# Mutating a nanobody against a bacterial Ig domain

The target is a bacterial Ig domain-containing protein from Pseudomonas lalkuanensis.

Target sequence: MRTTGALGGLLTGIVGILVPSARRYDWGISGTTSRPAGNSIRVEVTSSAGVTPLGTATPAANGTWRVTVSNSSIAPSSNPGATARSAFGTVRTSPVVAQ

Starting nanobody (the binder), numbered sequentially: QVQLQESGGGLVQAGGSLRLSCAASGNVSSINVTGWYRQAPGKERELVASIFRSGMRFYADSVKGRFTISRDNAKNTVYLQMNSLKPEDTAVYYCAAILRRSGVIDIDDPGDWDYWGQGTQVTVSS

In silico complex, binder last:
Amino acid sequence: MRTTGALGGLLTGIVGILVPSARRYDWGISGTTSRPAGNSIRVEVTSSAGVTPLGTATPAANGTWRVTVSNSSIAPSSNPGATARSAFGTVRTSPVVAQ
Amino acid sequence: QVQLQESGGGLVQAGGSLRLSCAASGNVSSINVTGWYRQAPGKERELVASIFRSGMRFYADSVKGRFTISRDNAKNTVYLQMNSLKPEDTAVYYCAAILRRSGVIDIDDPGDWDYWGQGTQVTVSS
């Protein structure tokens, strides 16, 4: 279900440990938007270094969007979260689940 | 060089199940993401499921709850368990891989995938 306000209420964040000894990680942050046309979704995560930019996504026509990052040195904080910001000013924050 | 070989496709009645296998060979340690795409006649390829080396998984909304991706690292094989199959799941299913690289990747862009198998046909009859 989407809310009126450009970003839907669903924001799914996943982080996976890629190489245990090297602290390399895969990140996946996804969600929906009611305003896909002309939009860009900027995503930040809470890492061990603080609030850290992760990437941007262009929503698909159906309103879904995803930022996936492979083999990242961005290490999650002890209680990681993700914040998504649309080009239209909407902000959503959600916890990130370790996989 | 990486080679991917799909198997397990076939004809099944609606509601049935199939398990696809994607066996990887060659420089398999270089693979970071393995995924399944499908292409129905007259349609573009679409991502069905993916699994990262870290274990992170993604599914298309149309298959969530019905399909499960998994990996057996000892056999260098990724599986797609397909349950509750529908006629609209009929397609050629392709295994694909993204090599290890750092940074943002677009798993929904077929152009971001480095290697592809030759595909296996899945046909779901009503």

All structures and binding changes here are computed predictions, not experimental observations.

1. In CDR2 of the starting binder, our initial reference, S54 lies against target G16, L18 and D26 and hydrogen-bonds to D26. Is S54I predicted to hurt binding? Yes, severely. The variant has no reliable modelled pose, so its contacts are unknown. Isoleucine cannot replace the serine hydroxyl as a partner for aspartate, and its branched side chain probably crowds the site.

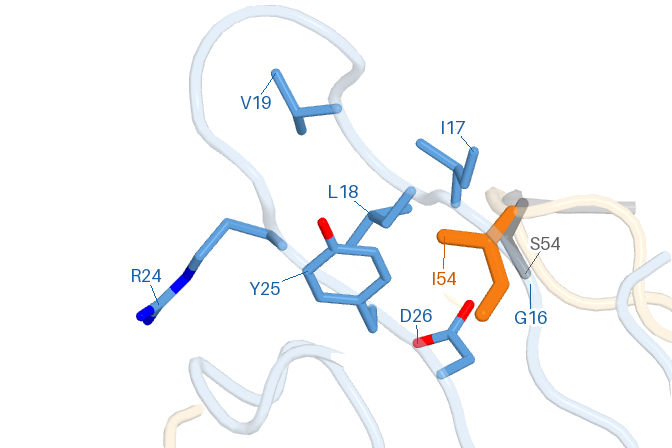
Binder S54I laid onto the reference pose near target G16, L18 and D26, with the old side chain gray, the new one orange and target residues blue. Throughout, dashed lines are the polar contacts of just the one model drawn; the description keeps to bonds found in a majority of the models.

2. Binder S102, in CDR3, hydrogen-bonds to target N71, including its backbone. Is the S102H variant predicted to bind more strongly than the reference? No, more weakly. Histidine only grazes target R24, S70 and N71. Binder V104 gains contact with target V69, but this apparently does not make up for the lost hydrogen bonds.

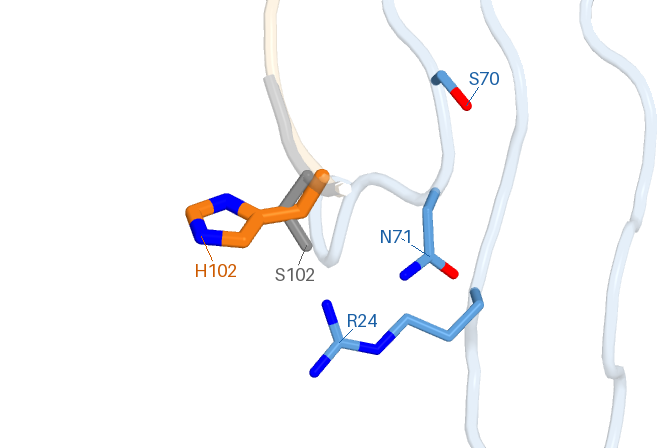
Binder S102H with target R24, S70 and N71.

3. Binder N32, in CDR1, touches target L18 and hydrogen-bonds to D26 and S70. If the binder carried N32I, would its predicted binding get stronger? No, it would weaken greatly, and no dependable pose emerges. A plausible reason is that a branched, nonpolar side chain fits poorly beside the target's polar D26 and S70.

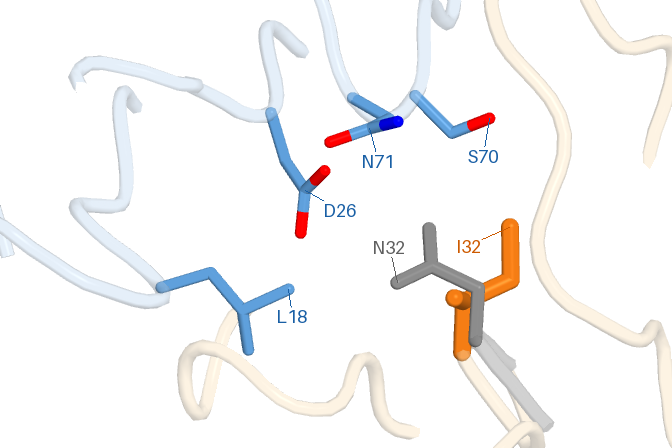
Binder N32I with target L18, D26, S70 and N71.

4. In CDR2, binder F52 rests on target D26 and T68, and M56 on I14, D26, W27 and G28. In CDR3, R100 just brushes target N71. Would F52T/M56L/R100I be a gain or a loss? A large predicted loss, with the binder's placement left uncertain. Threonine covers less surface than phenylalanine, and leucine lacks methionine's flexible reach. Either could loosen the packing, but the mutations cannot be judged separately.

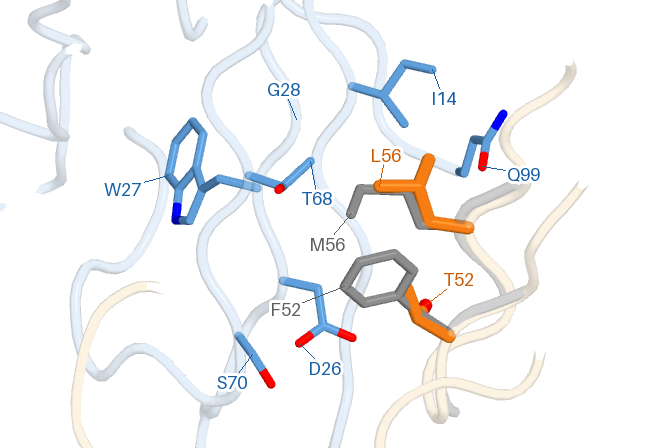
Binder F52T and M56L laid onto the reference pose near target I14, D26, W27, G28 and T68.

5. Binder I105, in CDR3, pairs its backbone with that of target T68 and packs against T68 and S70. Binder I107 leans on target R66, while R100 grazes N71. True or false: R100L/I105L/I107T changes predicted binding very little. False; it deteriorates. L105 keeps the backbone pairing and packing, T107 hydrogen-bonds to target R66, and L100 skims L18 and N71. However, hydrogen bonds disappear from binder 105 to target T68, R101 to S70, and S102 to the N71 backbone, and binder F58 leaves T68. The combination seems to unsettle the loop's fit.

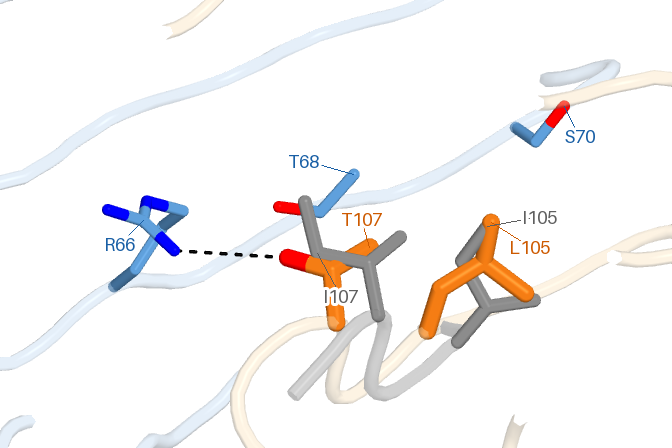
Binder I105L and I107T with target R66, T68 and S70.

6. Binder V104 lightly touches target L54, G55, T68 and V69, I105 pairs with the T68 backbone, and D108 forms a salt bridge with target R66. Is V104H/I105T/D108Q a good or a bad idea for binding? A very bad one by prediction, leaving no credible pose. Glutamine lacks the charge for the salt bridge, and the other mutations make a nonpolar stretch of CDR3 more polar. Any of these could contribute.

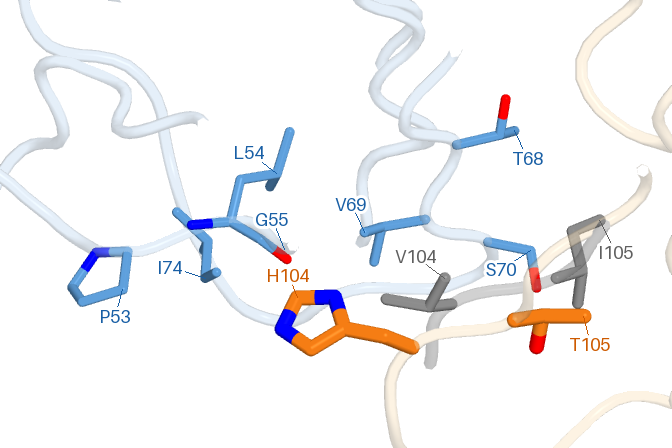
Binder V104H and I105T with target L54, G55, T68, V69 and S70.

7. Binder R53, in CDR2, packs against target L18. Should we expect R53Y to hurt binding? Yes, predicted binding suffers. Tyrosine also packs against L18, and an aromatic ring would seem a reasonable neighbor for leucine, so the contacts do not explain the loss.

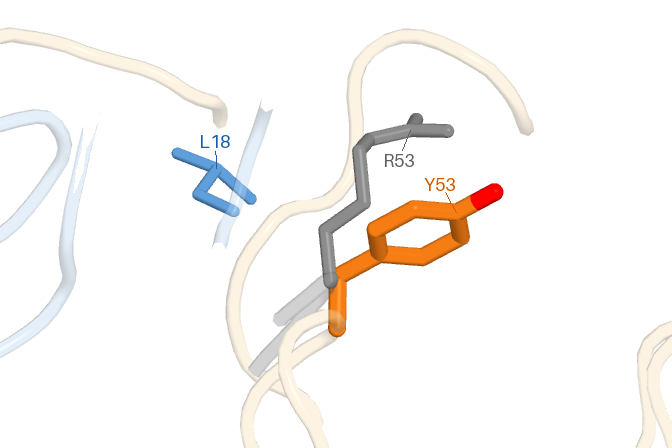
Binder R53Y with target L18.

8. The ring of binder F52 lies on target D26 and T68. Is the F52Y variant a stronger binder than the reference? No, it is predicted to be far weaker, with no trustworthy pose. Tyrosine adds only a hydroxyl, which suggests that the ring's tip has little spare room or no suitable hydrogen-bond partner.

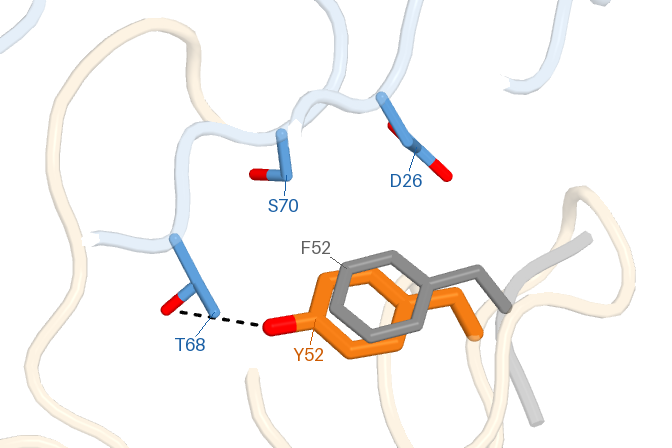
Binder F52Y with target D26, T68 and S70.

9. Binder G55 and R57, in CDR2, make glancing contact with target Q99, while I105 sits against T68 and S70. With G55E/R57S/I105Y, would binding get stronger? No, the prediction is much weaker binding and an unresolved pose. Replacing glycine could strain the CDR2 turn, the local charge becomes more negative, and tyrosine may be too large at 105. This design cannot distinguish those explanations.

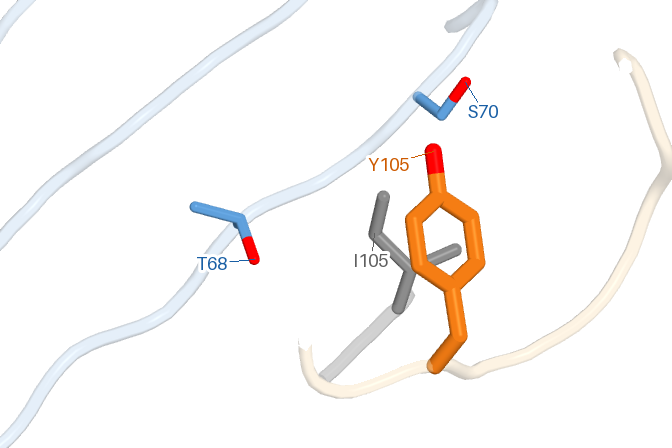
Binder I105Y laid onto the reference pose near target T68 and S70.

10. Binder S102 makes its hydrogen bonds with target N71. Would S102D be a gain or a loss? A predicted gain, and this design becomes the reference. D102 forms a salt bridge with target R24, and binder S54 adds a backbone hydrogen bond to target D26. A short, negative side chain plausibly suits the neighboring arginine better than the bulkier histidine did.

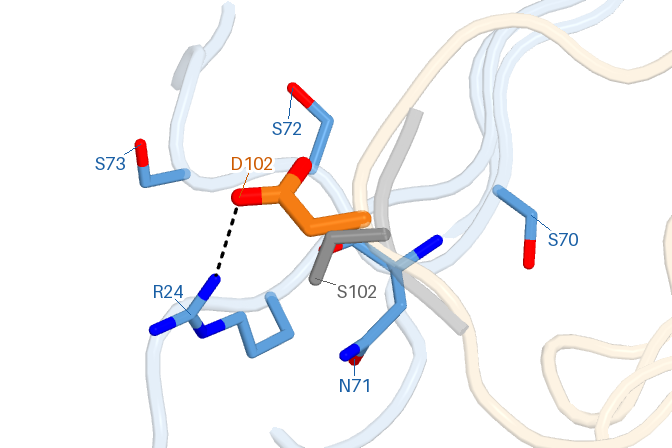
Binder S102D with target R24, S70 and N71.

11. Binder D102 now pairs with target R24, G103 makes a backbone-to-backbone hydrogen bond with S70, and V104 grazes L54, G55, T68 and V69. True or false: D102L/G103T/V104G leaves predicted binding nearly unchanged. False; it deteriorates sharply, and the complex cannot be placed reliably. Leucine cannot form the salt bridge, and shifting the glycine along the chain may reshape the loop, though no single mutation can be blamed.

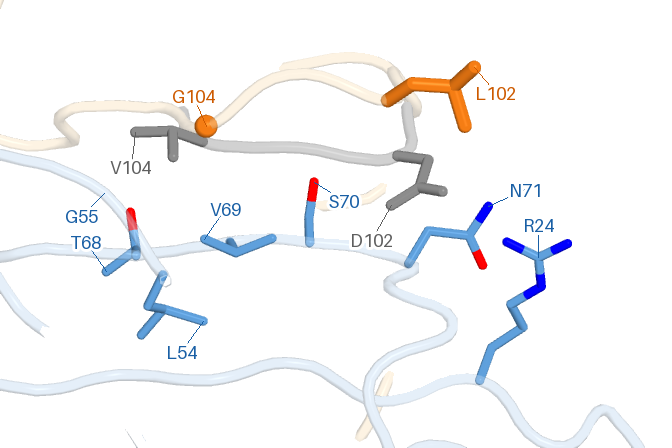
Binder D102L and V104G with target R24, L54, G55, T68, V69, S70 and N71.

12. Binder F58, in CDR2, contacts target R66 and T68. In CDR3, G103 bonds to the target S70 backbone and I107 rests on R66. Is F58T/G103R/I107R a good or a bad idea? A bad one: predicted binding drops steeply, without a convincing pose. An arginine at 107 could be repelled by target R66, and one at 103 could distort the loop, but their effects are entangled with that of F58T.

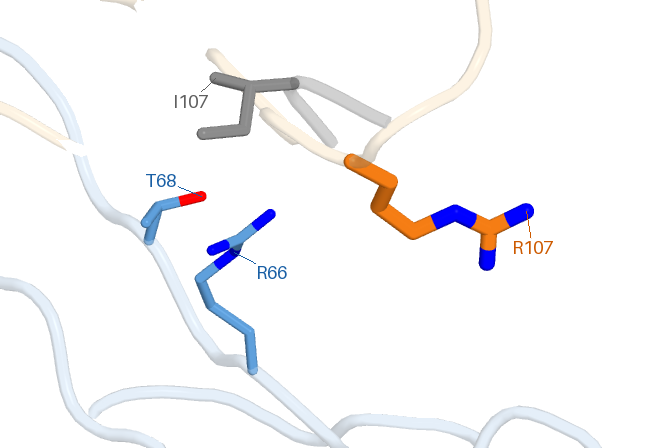
Binder I107R laid onto the reference pose near target R66 and T68.

13. Binder R53 still lies against target L18. Does R53P hurt predicted binding? Yes, greatly. Proline keeps the L18 contact, but binder S54 loses its own, and binder R101 and G103 lose their backbone hydrogen bonds to target S70. Proline restricts the backbone, and in this sequence it may shift CDR2 enough to disturb the seating of CDR3.

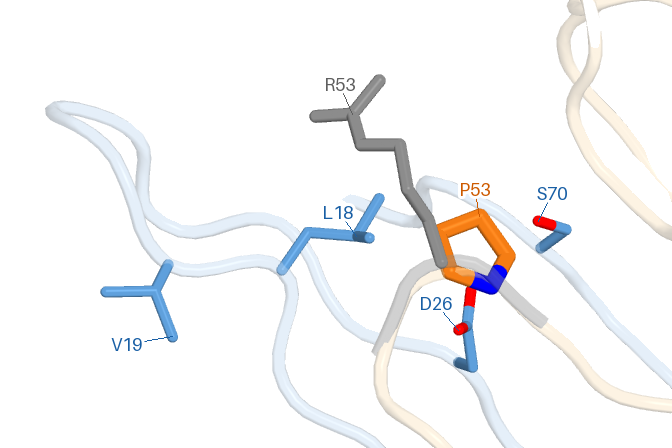
Binder R53P with target L18, V19, D26 and S70.

14. In the reference, binder N32 hydrogen-bonds to target S70, R53 touches L18, and D112 in CDR3 has no lasting target contact. Is N32G/R53P/D112T predicted to bind more strongly? Yes, and all three mutations carry forward into the new reference. P53 packs against target L18, while G32 and T112 make no persistent contact. Binder R57 gains a backbone hydrogen bond to target Q99, and I105 loses its packing on T68. Since R53P alone was so damaging, N32G, D112T or both must change its context. Glycine may make room for the proline-containing loop, which would also fit the poor showing of bulky isoleucine at 32.

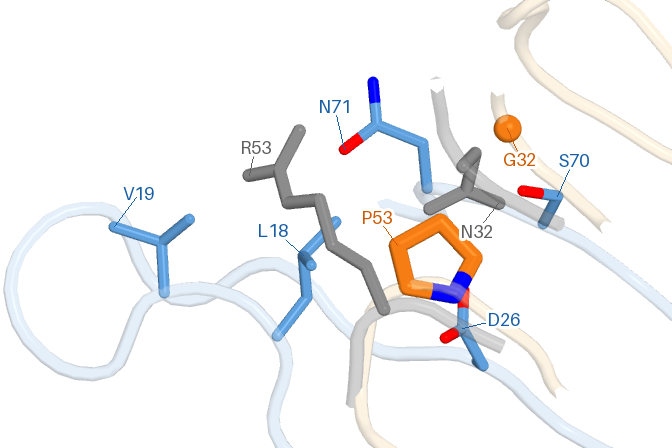
Binder N32G and R53P with target L18, D26, S70 and N71.

15. Binder F58 now spreads across target I14, G28, R66 and T68. If the binder carried F58V, would its binding get stronger? Yes, it is predicted to, and the reference now includes V58. Valine retains only the R66 contact, so added packing cannot explain the gain. A smaller side chain may let the surrounding residues settle better, and valine's preference for an extended backbone could help.

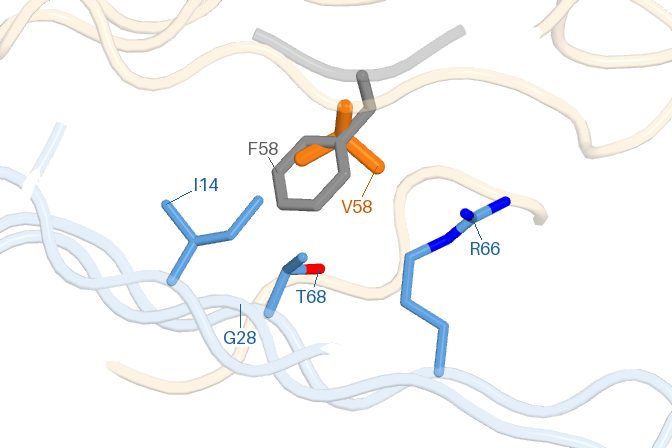
Binder F58V with target I14, G28, R66 and T68.

16. Binder G103 hydrogen-bonds to target S70, backbone to backbone. Would G103E be a gain or a loss? A predicted loss. The backbone bond survives and binder V104 gains contact with target V69, but binder I105 no longer packs against S70. Adding a side chain probably nudges a loop that fits best with glycine here.

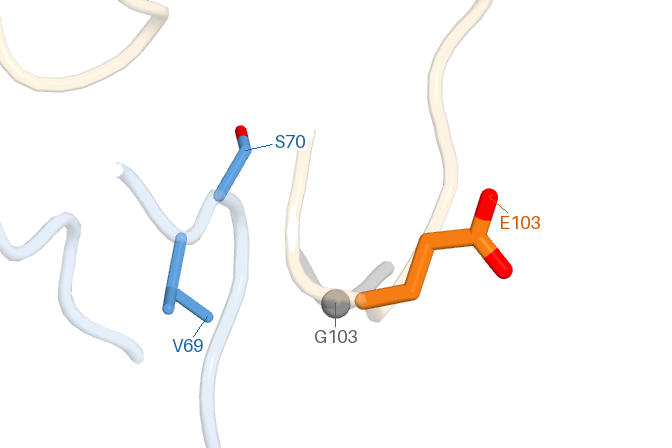
Binder G103E with target V69 and S70.

17. Binder D102 forms a salt bridge with target R24, and both hydrogen-bonds to and packs against N71. True or false: D102S changes predicted binding very little. True, and the reference keeps D102. Serine gives up the salt bridge but preserves both kinds of contact with N71. The charge that seemed useful in design 10 appears dispensable in this background, where a small polar side chain is enough.

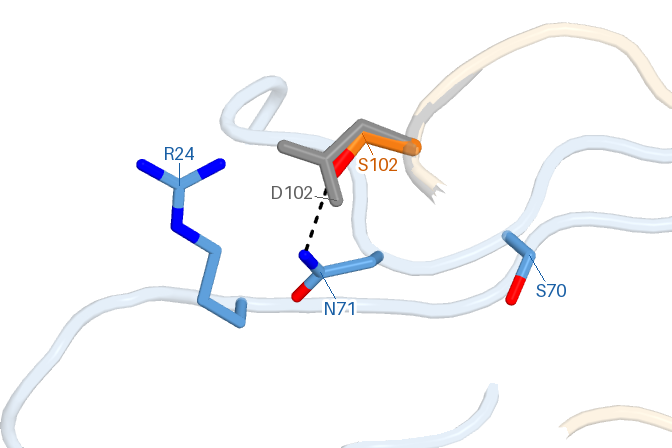
Binder D102S with target R24, S70 and N71.

The best design overall is design 15, which carries N32G/R53P/F58V/S102D/D112T. It has a confidently modelled interface and is predicted to bind far better than the starting nanobody.

Final sequence: QVQLQESGGGLVQAGGSLRLSCAASGNVSSIGVTGWYRQAPGKERELVASIFPSGMRVYADSVKGRFTISRDNAKNTVYLQMNSLKPEDTAVYYCAAILRRDGVIDIDDPGTWDYWGQGTQVTVSS

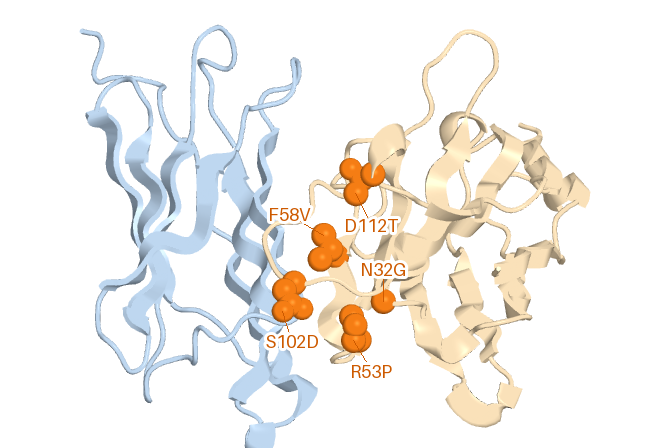
The whole final complex, with the target pale blue, the binder pale orange and side chains that differ from the start shown as orange spheres.

The predictions favor a binder that grips this target's strands with CDR2 and CDR3. In CDR2, the clearest preferences are phenylalanine at 52, lying on target D26, T68 and S70, and serine at 54, hydrogen-bonding to D26. Tyrosine at 52 and isoleucine at 54 are both strongly disfavored. Binder M56 covers target I14, D26, W27 and G28, although it is never tested alone. Valine is preferred to phenylalanine at 58, beside target R66, and the backbones of binder R57 and Y59 bond to target Q99 and R66.

In CDR3, the predictions favor preserving the backbone pairing of binder G103 with target S70 and of I105 with T68, and keeping glycine at 103. Position 102 suits a small polar residue, aspartate or serine, near target R24 and N71; histidine fares worse. Binder I107 and D108 meet target R66 with nonpolar packing and a negative charge, though the evidence for keeping I105, I107 and D108 comes only from combined mutations.

Finally, the predictions argue against isoleucine at binder position 32 and tyrosine at 53. They favor proline at 53, against target L18, only in the company of N32G/D112T, so that combination is best kept together.